# A nanobody against a spider SAM domain-containing protein

An aspartate stands on a helix of the target, its negative charge bordered by leucines and an isoleucine. A binder here meets charged and oily surfaces side by side. The target is a SAM domain-containing protein from the Entelegynae spiders, possibly just one domain of it, and the binder is a nanobody.

Target sequence: MTNKNCVSPANSNKDSDNSTNTNARPKLVFFWTNAEVLKWLRRHCEEYHTLYASLFLENDITGRSLLKMNDSTLERMGIKEKGHREVICTEILKLKLKSDILELKDLQKKKGEAL

Starting nanobody: QVQLQESGGGLVQAGGSLRLSCAASGRLTRNYSLAWFRQTPGKEREFVAAINLFHPIVLYADSVKGRLTISRGNAKNTVSLQMNVLKPDDTAVYYCAAISRSTMSRLSYWGQGTQVTVSS

Folding the sequences together gives this model.
Amino acid sequence: MTNKNCVSPANSNKDSDNSTNTNARPKLVFFWTNAEVLKWLRRHCEEYHTLYASLFLENDITGRSLLKMNDSTLERMGIKEKGHREVICTEILKLKLKSDILELKDLQKKKGEAL
Amino acid sequence: QVQLQESGGGLVQAGGSLRLSCAASGRLTRNYSLAWFRQTPGKEREFVAAINLFHPIVLYADSVKGRLTISRGNAKNTVSLQMNVLKPDDTAVYYCAAISRSTMSRLSYWGQGTQVTVSS
């Protein structure tokens, strides 16, 4: 069973089968593997997954790396089309904001659990 | 260090509108996000909307899309939540929250909350 928490590097949940009454939490982006990054890329940028999955694989882009990327790092990795980099950057910014929301939830829960 | 103050809550009839505001004072680190959460008694705080103040990216909970709008406020270091077509289910305490990251840690801040009550 995987220990995952949803908001921070310290947050992990254990998985349970979806037939149980457990509260599964989304895996924090920071802990995503390259495979999970590629799944995200396919879901949100399918055209660019087709074009660039090999670059993400070759550079072993994990969730930690993904959250630090910007236009310049995408260009250095080999994405030469500016319009493609703009779309990918926008999706990364949305992902960063989602990560911040998850961290707020986790940090608030830790304060509430003290009682 | 950082203090958040919500305002604009109150009593409103269903179908009406309110505008909440959150003012941040004190010293936030660079590259922070602000969010609205809401809570009814006996439940966990529910995410409503979020904005990044350095990049114009916003996110909404599915339950509020199309009715609530988060934006930068008119005053420095403020964020607004425009709430339209209010329903009794929107009744809650609304909290402003901020998260910022330093090189070594993450810091979160929460306001005291403002009550929104929507009558039928």

All structures and binding effects here, however plausible, are computed rather than measured. Numbering is sequential along each chain, not by an antibody scheme.

Initially, the nanobody's framework and its CDR2 and CDR3 loops cover the target's Leu93, Leu97, Ile101 and Leu104. Its Ser33, in CDR1, hydrogen-bonds to that aspartate, Asp100. Each trial alters the parent, the best design so far. Changed residues are always the nanobody's.

## Trial 1: Ser33 to Lys, Ile51 to Leu, Leu59 to Asn, Ser108 to Leu

Following these changes, the nanobody is predicted to bind far less tightly than the parent. No reliable pose emerges. Polar asparagine may poorly replace CDR2's Leu59 against the target's Leu97, Lys98 and Ile101, and lysine may not fit where Ser33 meets Asp100.

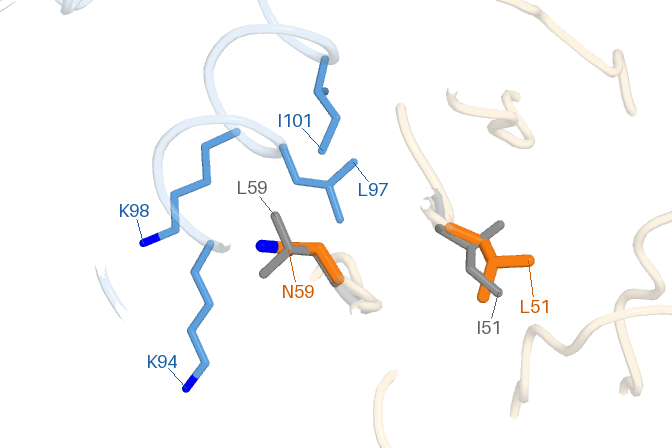
Leu59 to Asn and Ile51 to Leu on the parent's pose near Leu97 and Ile101, with old side chains gray, new ones orange and target residues blue. Throughout, dashed lines are the polar contacts of just the one model drawn; the discussion ignores those that don't recur across predictions.

## Trial 2: Ser33 to Lys, Asn52 to Lys, Ser108 to Asp

This variant's modelled binding greatly underperforms the parent's, and its placement is uncertain. Asn52 (CDR2) and Ser108 (CDR3) only graze the target in the parent, so suspicion falls on Lys33, although its charge complements the target's Asp100.

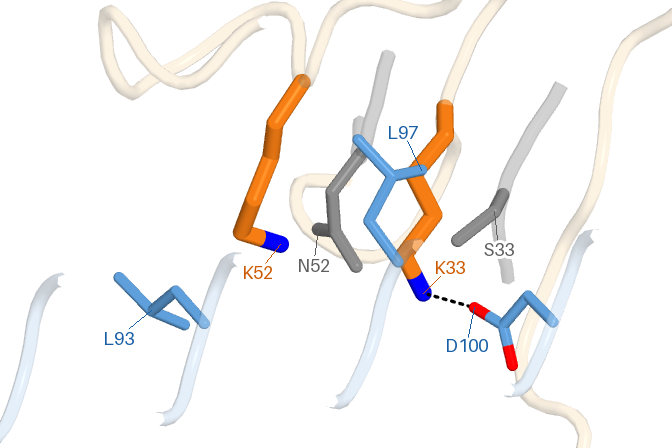
Ser33 to Lys and Asn52 to Lys near the target's Leu97 and Asp100.

## Trial 3: Asn52 to Lys, Ile57 to Val, Ser108 to Tyr

Predicted affinity probably stays level with the parent's. Lys52 forms a salt bridge with the target's Asp100, Val57 in CDR2 keeps isoleucine's contacts with Leu93 and Lys94, and Tyr108 rests on Leu107. The added contacts bring no net gain, so the parent stays.

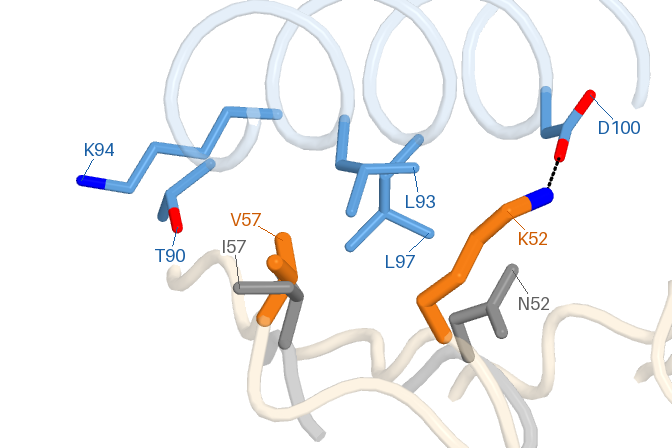
Ile57 to Val and Asn52 to Lys near the target's Leu93, Lys94 and Asp100.

## Trial 4: Ser33 to Leu, Ile51 to Val, Leu59 to Ile

Following these changes, the nanobody is expected to bind much more weakly, and it finds no dependable pose. The two CDR2 changes are conservative, whereas Leu33 puts a hydrocarbon where a hydroxyl bonded to the target's Asp100, a plausible cost.

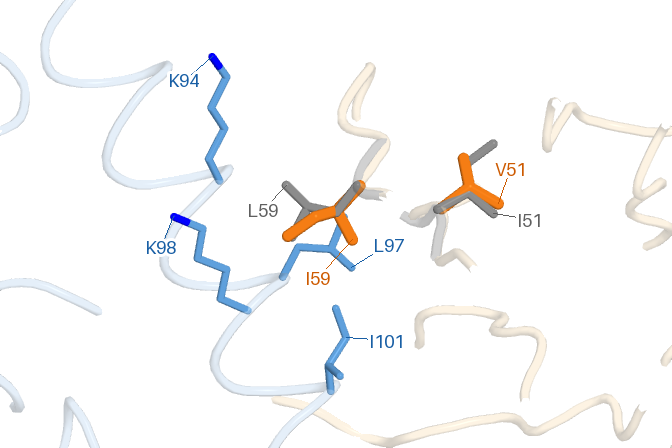
Leu59 to Ile and Ile51 to Val on the parent's pose near the target's Leu97 and Ile101.

## Trial 5: Ile57 to Tyr, Leu59 to Phe, Ala98 to Leu

This variant's computed binding underperforms the parent's. Tyr57 trades the target's Leu93 for Leu97, Phe59 keeps leucine's partners, and residue 98 in CDR3 still only brushes Leu104. The contacts do not clearly explain the decline.

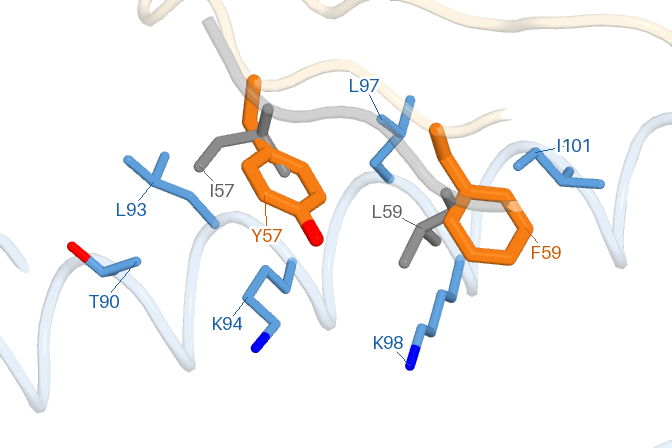
Leu59 to Phe and Ile57 to Tyr near the target's Leu93, Leu97 and Ile101.

## Trial 6: Asn52 to Thr, Ile57 to Leu, Arg106 to Gly

Predicted affinity probably sinks far below the parent's, with no trustworthy pose. Glycine removes the CDR3 side chain that both lies against the target's Glu103 and pairs with its charge, though the CDR2 changes may contribute.

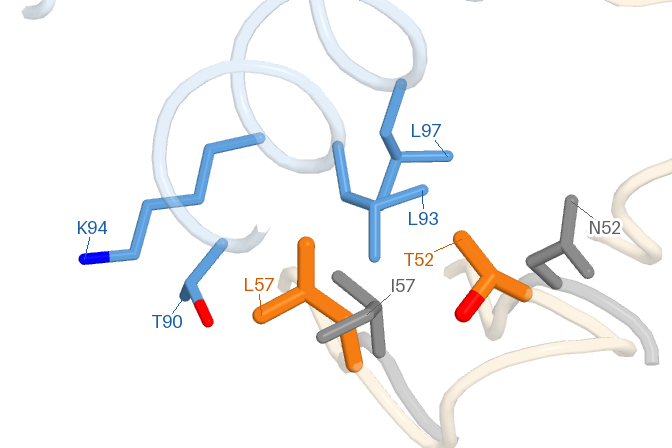
Ile57 to Leu and Asn52 to Thr near the target's Leu93, Lys94 and Leu97.

## Trial 7: Ser33 to Lys, Ala50 to Met, Val58 to Ile, Ile99 to Phe

Following these changes, the nanobody is predicted to bind far less tightly, and its position is unresolved. All four side chains grow. In the parent, Ala50 (CDR2) already meets the target's Leu97 and Ile101, and Ile99 (CDR3) meets Asp100, Glu103 and Leu104, so crowding is plausible.

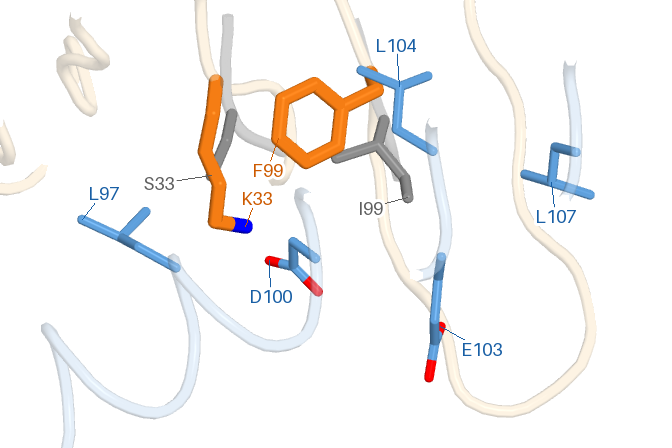
Ile99 to Phe and Ser33 to Lys near the target's Asp100, Glu103 and Leu104.

## Trial 8: Asn52 to Phe, Arg106 to Tyr, Ser108 to Leu

This variant's modelled binding falls far short of the parent's. Phe52 gains the target's Leu93 and Leu97, Leu108 settles on Leu104, and Tyr106 lies against Glu103 and Leu107. However, neutral tyrosine cannot keep the salt bridge to Glu103, and the framework's Glu44 loses its bridge to Lys109. The extra packing apparently fails to compensate.

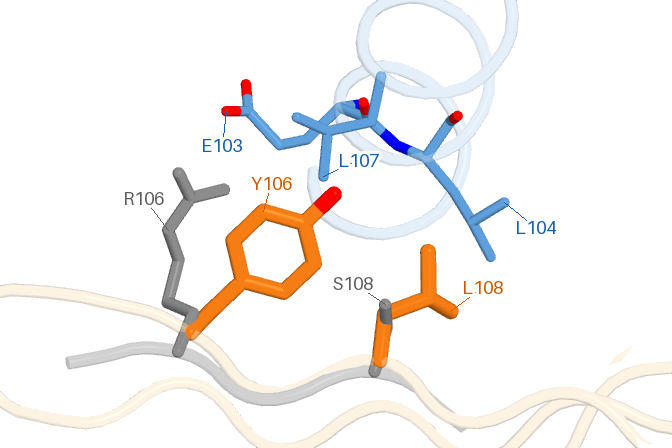
Arg106 to Tyr and Ser108 to Leu near the target's Glu103, Leu104 and Leu107, with the parent laid onto the new pose.

## Trial 9: Ile57 to Leu, Leu59 to Phe, Ser108 to Lys

Expected affinity probably drops well below the parent's, and no convincing pose appears. Leu57 and Phe59 each recur from weaker variants, hinting that shape matters as well as oiliness along the target's Leu93 to Ile101 stretch. Lys108 could also be responsible.

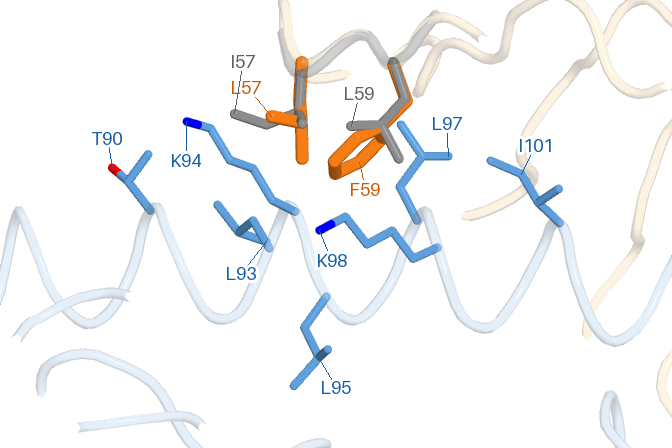
Leu59 to Phe and Ile57 to Leu on the parent's pose near the target's Leu93, Leu97 and Ile101.

## Trial 10: Ser33 to Val, Ala50 to Ser, Ile57 to Phe, Leu59 to Pro

Following these changes, predicted binding is much weaker, without a settled pose. Valine cannot hydrogen-bond to the target's Asp100, serine brings polarity to Leu97 and Ile101, and proline may distort the nanobody's strand.

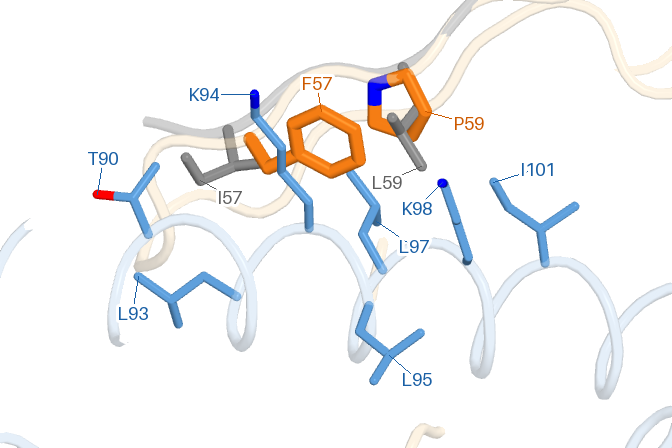
Ile57 to Phe and Leu59 to Pro on the parent's pose near the target's Leu93, Leu97 and Ile101.

## Trial 11: Ile57 to Val, Leu59 to His, Ser108 to His

This variant's computed binding parallels the parent's. His59 retains only the target's Ile101, but Val57 adds Leu97 and His108 reaches Leu107, perhaps balancing the loss. The nanobody's Glu44 again loses Lys109, suggesting that this bridge is dispensable. The parent is kept.

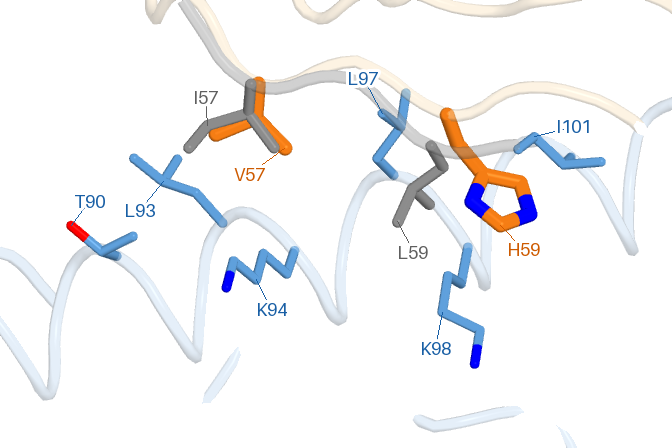
Ile57 to Val and Leu59 to His near the target's Leu93, Leu97 and Ile101.

## Trial 12: Ser33 to Phe, Val58 to Ile, Arg101 to Phe

Predicted affinity probably sinks far below the parent's, and the pose is indeterminate. Val58 in CDR2 hardly meets the target. The other changes replace both polar partners of the target's Asp100 with nonpolar rings and remove the bridge from CDR3's Arg101 to Glu103, likely leaving these charges poorly satisfied.

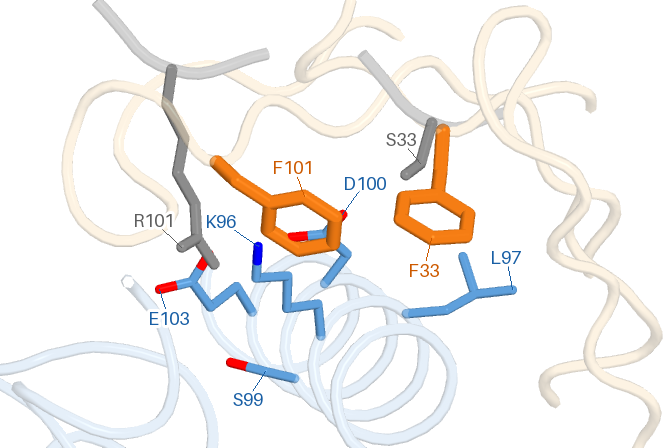
Arg101 to Phe and Ser33 to Phe on the parent's pose near the target's Asp100 and Glu103.

## Trial 13: Ser33 to Met, Asn52 to Pro, Ser108 to Asn

Following these changes, the nanobody is expected to bind about as tightly as the parent, which is retained. The pose shifts: Met33 leaves the target's Asp100 for Leu97 and Ile101, Pro52 still skims Leu97, and Asn108 hydrogen-bonds to Asp106. CDR2 gains contacts while the framework's Phe37 and Arg45 lose theirs. A long residue 33 can thus be accommodated, perhaps only by repositioning the nanobody.

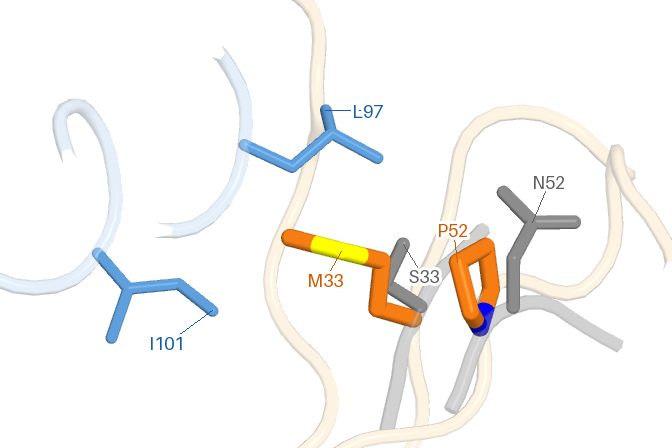
Ser33 to Met and Asn52 to Pro near the target's Leu97 and Ile101, with the parent laid onto the new pose.

## Trial 14: Tyr32 to His, Ser33 to Gly, Ala97 to Gly, Ala98 to Gly

This variant's modelled binding outperforms the parent's. Residue 32 in CDR1 still makes no steady contact, Gly33 gives up the hydrogen bond to the target's Asp100, and Gly97, in CDR3, loosens its touch on Leu104. The gains lie elsewhere: the nanobody's Asn31 meets Lys96, Arg101 meets Phe30, and Arg106 meets Phe31, although Glu44's bridge is lost.

Smaller side chains and a more flexible backbone may let the loops settle, but no single change can be credited. All four carry forward into the new parent.

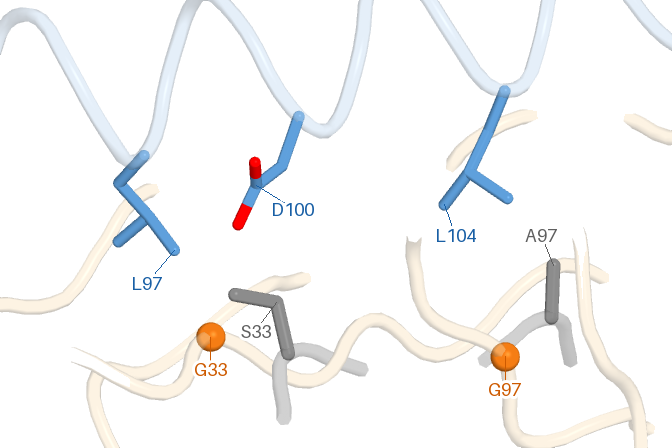
Ser33 to Gly and Ala97 to Gly near the target's Leu97, Asp100 and Leu104.

## Trial 15: Ile57 to Val, Gly98 to Ala, Arg106 to Ser

Predicted affinity probably sinks below that of the new parent, which stays. Arg106 bridged the target's Glu103 and Asp106 and lay against Phe31 and Leu107; serine offers only a hydrogen bond to Glu103. The pose shifts, and the nanobody's Arg101 leaves Phe30 while its Trp110 bonds to Gln108. Val57 and Ala98 keep their predecessors' contacts, making the missing arginine the likeliest cause.

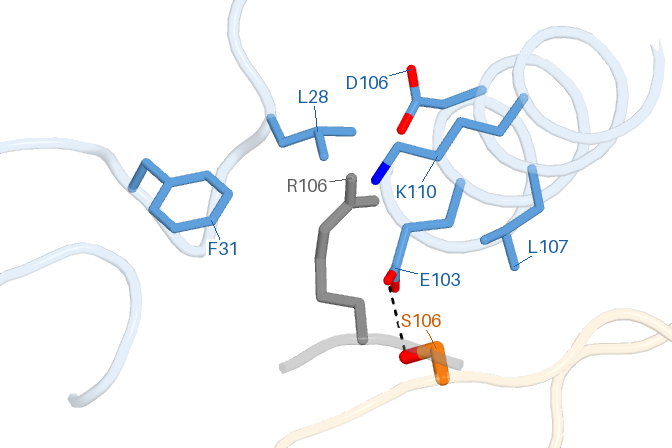
Arg106 to Ser near the target's Phe31, Glu103, Asp106 and Leu107.

## Trial 16: Val58 to Thr, Ser102 to Thr, Thr103 to Asp

Following these changes, the nanobody is predicted to bind more tightly than the parent. In CDR3, Thr103 merely skimmed the target's Arg64, whereas Asp103 hydrogen-bonds to it through its own backbone and forms a salt bridge with Lys68. The nanobody's Asn31 also bonds to the backbone of Met69. Thr58 and Thr102 remain marginal contacts, so an acid meeting this basic patch is the probable, though unisolated, cause. All three changes are kept.

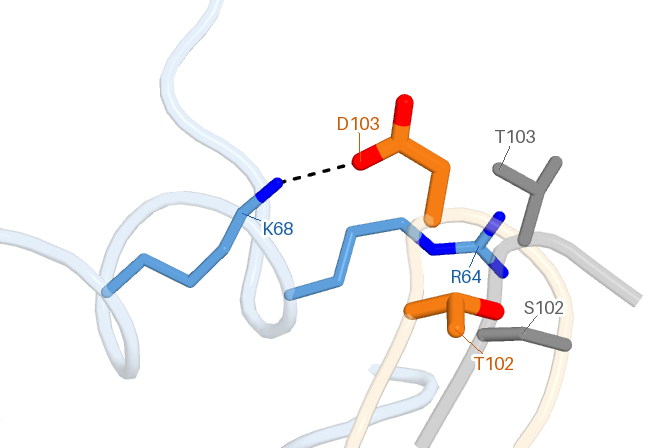
Thr103 to Asp and Ser102 to Thr near the target's Arg64 and Lys68.

## What the target asks of a binder

The best design combines the changes of trials 14 and 16. It is predicted to bind far better than the starting nanobody, with a confidently modelled interface.

Final nanobody: QVQLQESGGGLVQAGGSLRLSCAASGRLTRNHGLAWFRQTPGKEREFVAAINLFHPITLYADSVKGRLTISRGNAKNTVSLQMNVLKPDDTAVYYCGGISRTDMSRLSYWGQGTQVTVSS

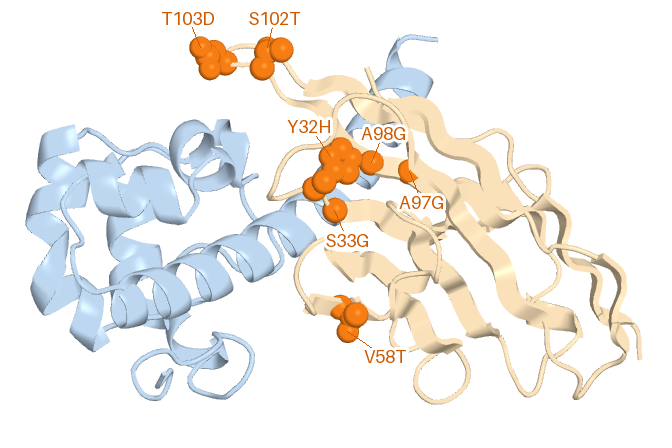
The final complex, with the target pale blue, the nanobody pale orange and side chains that differ from the start as orange spheres.

The predictions favor nonpolar cover for the target's Leu93, Leu97, Ile101 and Leu104: modest side chains at the nanobody's Ala50, Ile57, Leu59 and Ile99, with framework rings at Phe37, Phe47 and Trp110. They also favor matched charges. The nanobody's Arg101 and Arg106 pair with the target's Asp100, Glu103 and Asp106 while lying against Phe30 and Phe31. Its Asp103 answers Lys68, and its polar Asn31 bonds to Met69.

Glycines at nanobody positions 33, 97 and 98 are favored as a group, alongside His32. The predictions discourage replacing either arginine, placing aromatic rings at 57 or 59 (His59 excepted), and enlarging residue 33, where only methionine is tolerated, in a shifted pose. These preferences all come from combined changes and remain inferences.